Biochemist: How does a helical binder grip a patch of β-strands where tyrosine, leucine and methionine lie among acidic side chains? It has to cover greasy surface without stranding the charges. The target is bacterial elongation factor P: MILVTNYTIISDMISLAQLKKGFVIMHNNDAYQVFECAHHKQGRGGAVLKTKLKNIKTGAVIDQTFQGNDKIEKADLSRKKVQFLYTDEDAAYFMDEQYEQFSLDKDALQDALLYLKEGQKVDAQYLDNKPIAIQLPPKVILQVKEAPPAVKGDTANNPAKTAILETGLSVQVPMFVNTGEIIRVNTETGEYVERVS

The starting design is an 80-residue minibinder: QYYRYYNDRFFAELLEFQARFLLQLRILLRVMRRKFRQFMRANGGKGNKAAVRRMIARRRRALRAFIRSYRKRFRKKFFQ

Predicted complex (target, then binder):
């Protein structure tokens, strides 16, 4: 009766009737978000649940049918605001609003790191209270570290140049954008949006 | 001169590691100071002393966690 040192028996097992679109569940040892969910009652009185499940890690969509007695383990997927701190050789470090620090492998972040400056607020995704990913805001504000002069040859009609931002990101900017200026960048396309000044 | 060159390279790596530590510490302290300032604007009035004490304790714990992380990274870099 006493379960003091082992909390593994605490689970969010749910029935088919409780499952809804948008829930996150554990299936075959992976976390899936319920993308589509259709409840059917068969003529024999048995309940059938047809789903499309999207793997949280890979994005792969599968079709899965559950039968009336199946128990489904619901997972807790949540988001929290966190702030980027810095990187080391292997990892990027973040801090949440409770001052708890965590890291994510650089390989999992890849080019997202080029949009992160010190203190940048992002959303962190948590699966069962463990951070698993971050999501960049749609746009970020970064300072231009290096921008060349706008001088071009006699065939140049394109008024854009390559600037290097404080994070190392390369971006095409208008010729009027100079070193030291602050710009807004689209994190989905990597493109210059506007000066912020 | 070969021995001296190797020895100078080791000290340069050590100094760079320490400089990175200080930079990372500075960043952590800046982010924590901004968060604490925002917290105090919202909660620094009368009747919130327990919440302020909890936040101070969390900040101290964050610094200790940073130091532990630094020591692990130092050992990995120079002793493995």
């Amino acid at each position: 009766m006493i379960l003091v040192t082992n909390y593994t028996i605490i689970s969010d097992m749910i029935s088919l009737a409780q499952l809804k679109k948008g829930f996150v569940i554990m299936h075959n040892n992976d976390a899936y978000q319920v993308f589509e969910c259709a409840h059917h009652k068969q003529g024999r009185g048995g309940a059938v649940l047809k789903t499309k499940l999207k793997n949280i890690k890979t994005g792969a969509v599968i079709d899965q049918t559950f039968q009336g007695n199946d128990k489904i383990e619901k997972a807790d997927l949540s988001r929290k605001k966190v702030q980027f701190l810095y990187t080391d050789e292997d990892a990027a470090y973040f801090m949440d609003e409770q001052y708890e620090q965590f890291s994510l492998d650089k390989d999992a972040l890849q080019d997202a790191l080029l949009y992160l400056k010190e203190g940048q607020k992002v959303d962190a995704q948590y699966l069962d209270n463990k951070p698993i990913a971050i999501q960049l805001p749609p746009k970020v504000i970064l300072q231009v570290k290096e921008a060349p002069p706008a001088v071009k040859g006699d065939t140049a009609n394109n008024p854009a140049k390559t600037a290097i931002l404080e994070t190392g990101l390369s971006v095409q900017v208008p010729m009027f954008v100079n070193t030291g200026e602050i710009i807004r960048v689209n994190t989905e396309t990597g493109e210059y949006v506007e000066r912020v000044s | 001169q070969y021995y001296r060159y190797y020895n100078d390279r080791f000290f340069a790596e050590l100094l760079e590691f320490q400089a990175r530590f200080l930079l990372q510490l500075r960043i952590l302290l800046r982010v924590m100071r901004r968060k604490f300032r925002q917290f105090m604007r919202a909660n620094g009035g009368k009747g919130n002393k327990a919440a302020v004490r909890r936040m101070i304790a969390r900040r101290r714990r964050a610094l200790r966690a940073f130091i532990r992380s630094y020591r692990k990274r130092f050992r990995k870099k120079f002793f493995q």

Structural biologist: Two of its helices face that patch. All structures and binding effects here are computed, with no experimental measurement behind them. Each candidate is compared with the reference, the best design so far.

Biochemist: Take I27L. The binder's Ile27 packs against the target's Leu85, Tyr86 and Glu118.

Structural biologist: Predicted binding is greatly reduced, and no reliable pose emerges. Leucine is just as greasy but branches farther from the backbone, so shape probably matters.

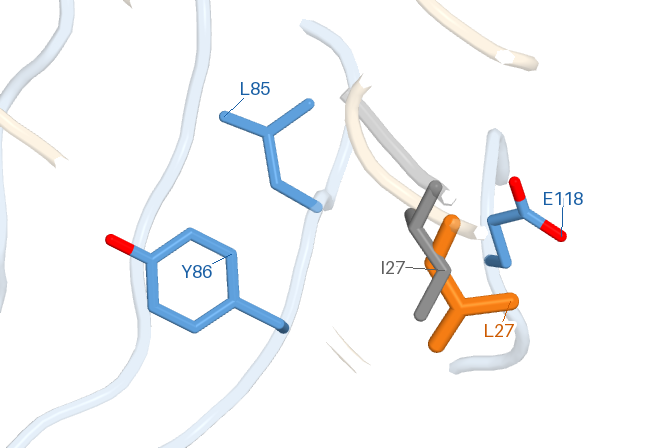
I27L near target Leu85, Tyr86 and Glu118, with the old side chain gray, the new one orange and target residues blue. Only one of the repeated predictions is pictured each time, with dashes for its possible hydrogen bonds; a bond that most other predictions lack is treated as absent in the text.

Biochemist: And F66E, where the binder's Phe66 lies against the target's Tyr86?

Structural biologist: Predicted binding is sharply reduced, leaving the placement uncertain. Glutamate likely forfeits aromatic packing while bringing negative charge to an acidic surface.

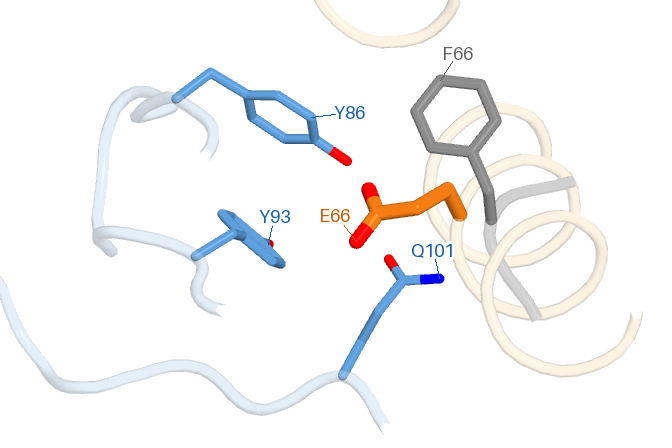
F66E laid onto the reference pose, with target Tyr86, Tyr93 and Gln101.

Biochemist: What about A62L? Our Ala62 hydrogen-bonds through its backbone to the target's Gln101.

Structural biologist: The candidate's predicted binding is much reduced, with no dependable pose. A backbone approaching that closely may leave no room for leucine.

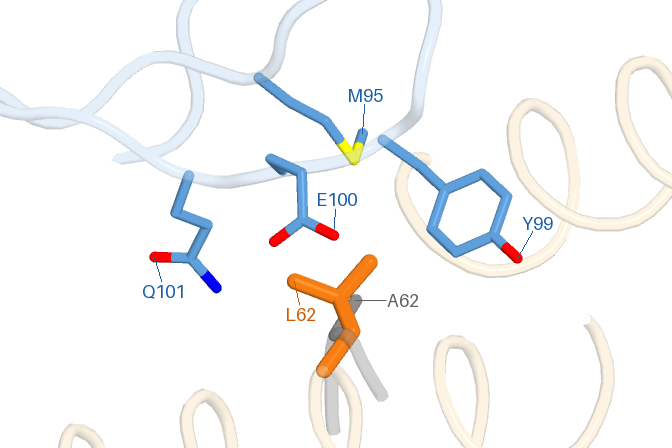
A62L beside target Met95, Tyr99, Glu100 and Gln101.

Biochemist: Consider R20S/F36A/F66S. The binder's Arg20 grazes target Glu89, Phe36 bonds through its backbone to target Tyr99, and Phe66 meets Tyr86.

Structural biologist: Together they leave predicted binding greatly reduced and the complex ill-defined. Losing the ring at 66 could contribute, but the changes cannot be separated.

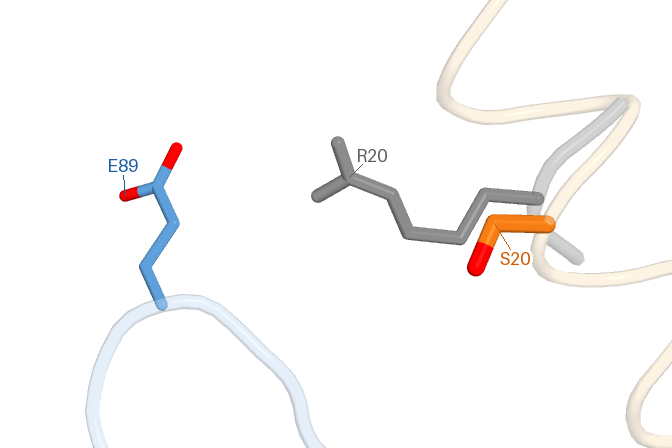
R20S laid onto the reference pose, near target Glu89.

Biochemist: How about I27L/V31I/A65K? Besides Ile27, this alters Val31, which sits on the target's Gln83, Leu85 and Met95, and Ala65, which brushes its Gln101.

Structural biologist: Predicted binding is strongly reduced, without a trustworthy pose. I27L does that alone, so we learn little about the others.

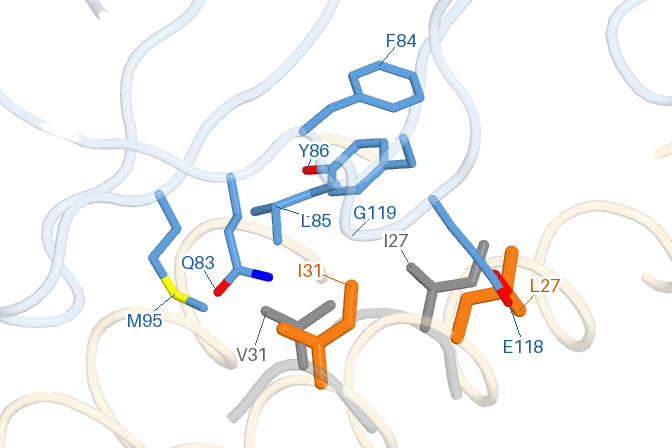
V31I and I27L near target Gln83, Leu85, Tyr86, Met95 and Glu118.

Biochemist: F66L puts an aliphatic side chain where the binder's ring meets Tyr86. What happens?

Structural biologist: Predicted binding is heavily reduced. Leu66 only skims Tyr86. Elsewhere, Val31 leaves Gln83, and the binder's Arg58 and Arg73 lose their bonds to target Gln98 and Asp88. The broad ring seems to help seat the whole binder.

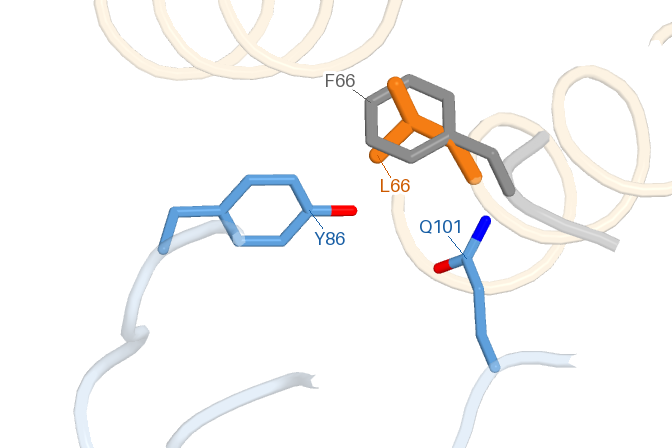
F66L with target Tyr86 and Gln101.

Biochemist: And R30Q? The binder's Arg30 packs against target Glu118 and forms a salt bridge with it.

Structural biologist: The reduction in predicted binding is large, and docking becomes uncertain. Neutral glutamine presumably cannot replace the charge pair.

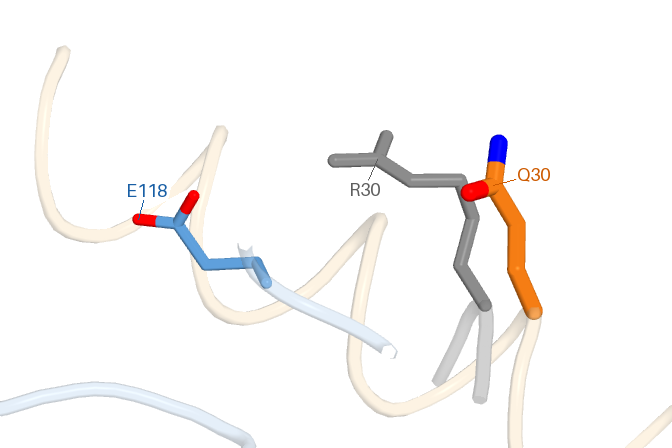
R30Q opposite target Glu118.

Biochemist: What of Q38L? Our Gln38 makes glancing contact with the target's Lys121.

Structural biologist: Predicted binding is essentially unchanged, so the reference stays. Leu38 finds no lasting partner, suggesting a peripheral position.

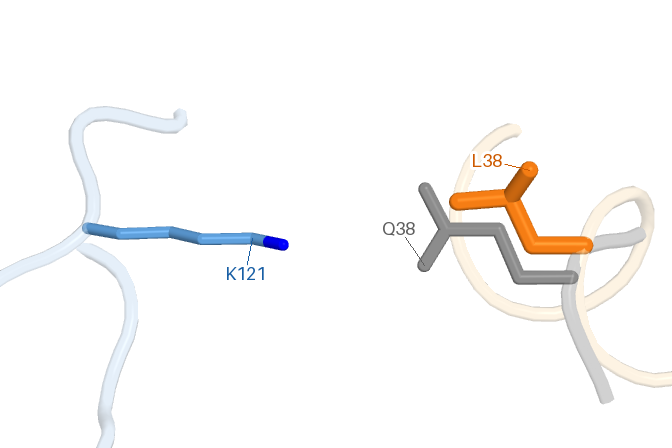
Q38L near target Lys121.

Biochemist: Take Q24H. The binder's Gln24 rests on Tyr86 and hydrogen-bonds to the backbone of target Thr87.

Structural biologist: Predicted binding is improved, and this becomes the reference. His24 keeps both interactions, so the contacts alone don't explain the gain. Perhaps a flat, less flexible ring fits the tyrosine better.

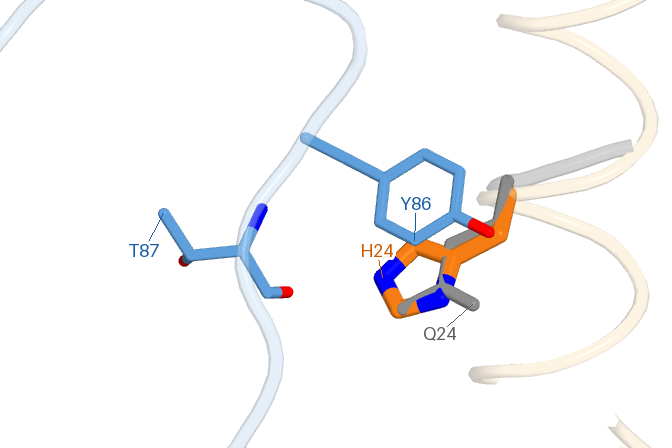
Q24H with target Tyr86 and Thr87.

Biochemist: And M32A, where the binder's Met32 touches the target's Met95 and Tyr99?

Structural biologist: Predicted binding is drastically reduced, with no convincing pose. A lone methyl probably leaves that hydrophobic surface uncovered.

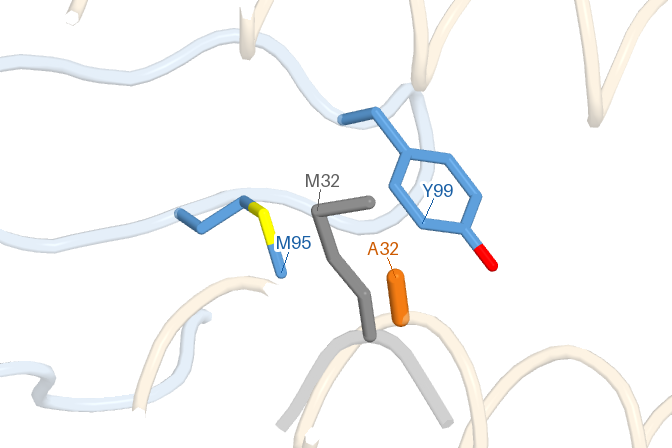
M32A laid onto the reference pose, with target Met95 and Tyr99.

Biochemist: What does H24S do to the contacts with Tyr86 and the Thr87 backbone?

Structural biologist: Predicted binding is greatly reduced, and the pose is too uncertain to read. Serine can hydrogen-bond but likely lacks the reach of glutamine or histidine.

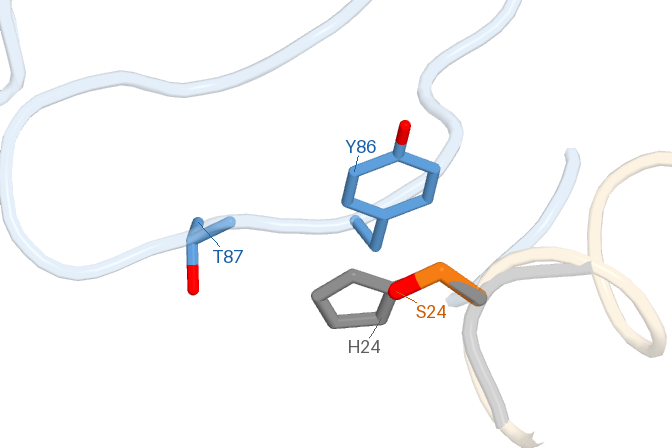
H24S laid onto the reference pose, with target Tyr86 and Thr87.

Biochemist: Consider I27V/K35V/F66L. Ile27 and Phe66 flank Tyr86, while the binder's Lys35 bonds to Gln83 and lies on Met95 and Tyr99.

Structural biologist: Here predicted binding is much reduced. Val27 keeps isoleucine's partners, Val35 touches target Glu97 and Tyr99, and our Arg34 takes over Gln83. But Leu66 hardly reaches Tyr86, and Ala62 loses its Gln101 bond. F66L, costly alone, could suffice to explain this.

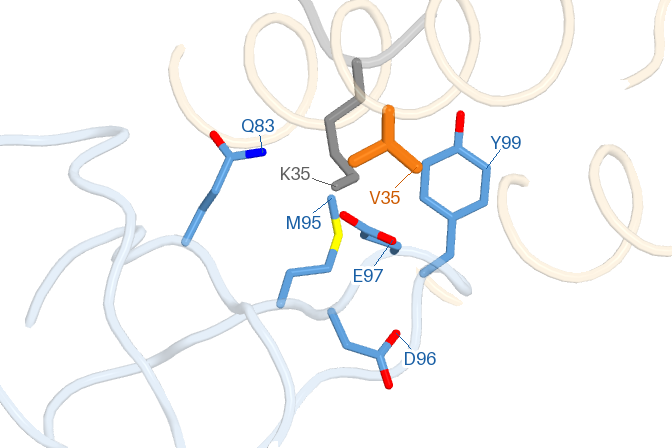
K35V with target Gln83, Met95, Glu97 and Tyr99.

Biochemist: How about R30L, at the salt bridge to Glu118?

Structural biologist: Predicted binding is reduced, and Leu30 holds no steady contact. Both neutral replacements suffer, pointing to the charge, though the contacts don't explain why glutamine costs more.

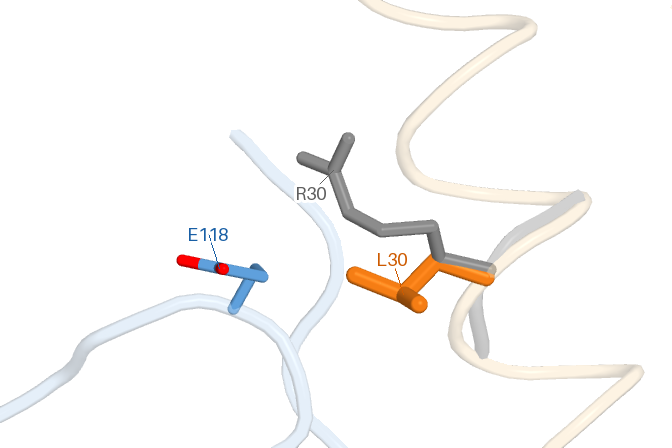
R30L opposite target Glu118.

Biochemist: And L28F? Our Leu28 packs against the target's Leu85.

Structural biologist: Predicted binding is sharply reduced. Phe28 lies on Met95 and Gln101 instead, while the His24 bond to Thr87 and the Ala62 bond to Gln101 disappear. The bulkier ring may push the binder out of place.

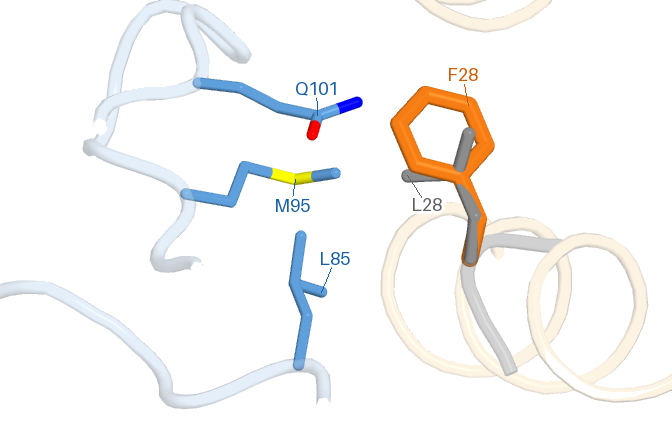
L28F with target Leu85, Met95 and Gln101.

Biochemist: Take K35H/A62P/R73K. Lys35 contacts Gln83, Met95 and Tyr99; Ala62 contacts Tyr99 and Gln101; Arg73 pairs with Asp88 and touches target Tyr93.

Structural biologist: The combination has reduced predicted binding. Pro62 keeps alanine's contacts, and Lys73 keeps the salt bridge and bonds to Tyr93. His35 bonds to Tyr99 but leaves Gln83 and Met95, and Val31 trades Met95 for Glu118. Uncovering Met95 or straining the helix with proline might be responsible.

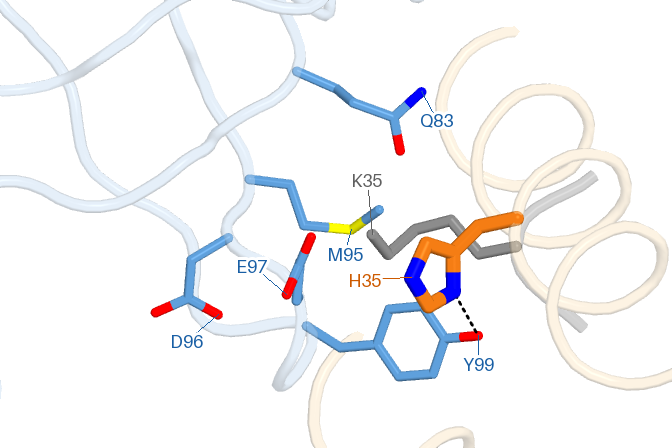
K35H with target Gln83, Met95, Glu97 and Tyr99.

Biochemist: What about M55Q/A62S/A65K? The binder's Met55 and Ala62 pack on Tyr99, Ala62 also bonds to Gln101, and Ala65 has no steady partner.

Structural biologist: With these, predicted binding is improved, and all three enter the reference. Ser62 keeps alanine's contacts and adds hydrogen bonds to Gln101 and the Tyr99 backbone. Lys65 forms a salt bridge with target Glu100, Leu28 gains Gln101, and Gln55 only grazes Tyr99. The new polar contacts plausibly help, but no single change can take the credit.

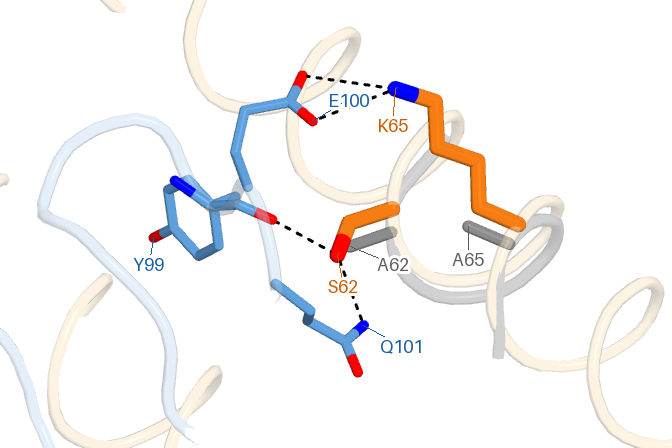
A62S and A65K with target Tyr99, Glu100 and Gln101.

Biochemist: And V31L/L63Y/K76R? Val31 touches Gln83, Leu85, Met95 and Glu118; our Leu63 and Lys76 have no stable target contact.

Structural biologist: Predicted binding is greatly reduced. Leu31 abandons those partners for target Gly119, while Tyr63 and Arg76 gain none. A poor fit at 31 is the likeliest cause, though it is not isolated.

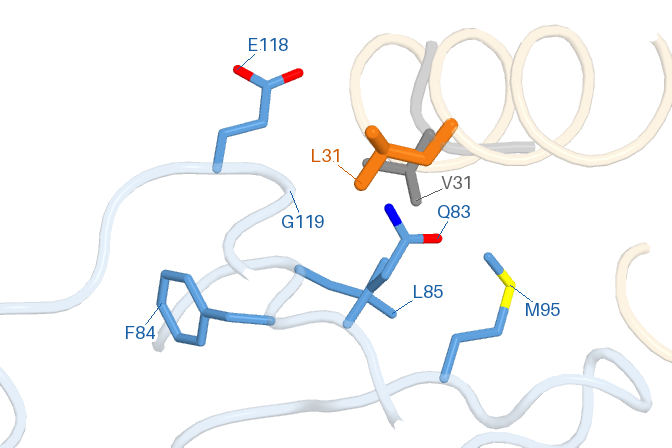
V31L with target Gln83, Leu85, Met95, Glu118 and Gly119.

Biochemist: How does I27L fare in this reference, where Ile27 still meets Leu85, Tyr86 and Glu118?

Structural biologist: Predicted binding is reduced. Leu27 retains only Glu118, which suggests that branching next to the backbone, as in isoleucine or valine, maintains contact with Leu85 and Tyr86.

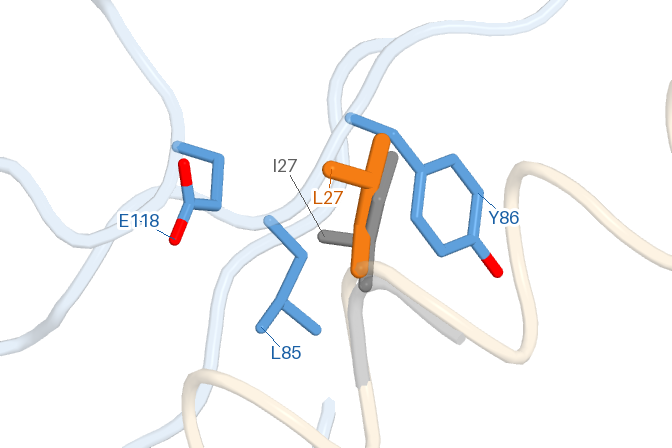
I27L with target Leu85, Tyr86 and Glu118.

Biochemist: Which design comes out best overall?

Structural biologist: The one carrying Q24H/M55Q/A62S/A65K, with a confidently modelled interface and predicted binding greatly improved over the start: QYYRYYNDRFFAELLEFQARFLLHLRILLRVMRRKFRQFMRANGGKGNKAAVRRQIARRRRSLRKFIRSYRKRFRKKFFQ

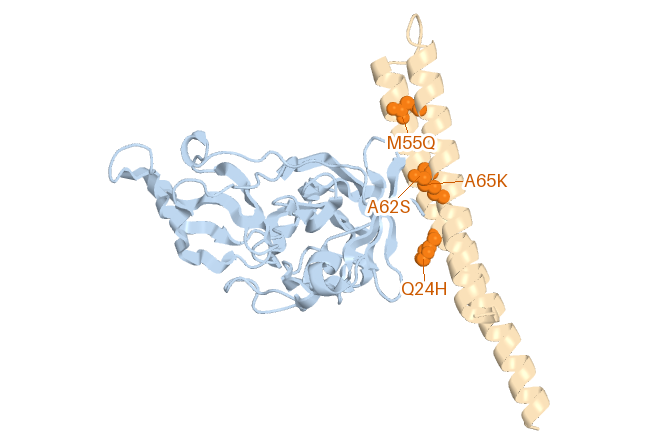
The final complex, with the target pale blue, the binder pale orange and side chains that differ from the start as orange spheres.

Biochemist: So what does this target want from a binder?

Structural biologist: The predictions favor closely fitted hydrophobic side chains over the target's Leu85, Tyr86, Met95 and Tyr99: the binder's Ile27, Leu28, Val31, Met32 and aromatic Phe66. At 24 they favor histidine, which both packs on Tyr86 and bonds to the Thr87 backbone.

Around that core, they favor positive charge facing acids, most clearly Arg30 at Glu118, with Lys65 at Glu100 and Arg73 at Asp88 supported only in context. The same caution applies to small, hydrogen-bonding Ser62 beside Tyr99 and Gln101. They disfavor extra bulk at 28 or 62, short side chains at 24 or 32, a neutral residue at 30, losing the ring at 66, and leucine at 27 and probably 31.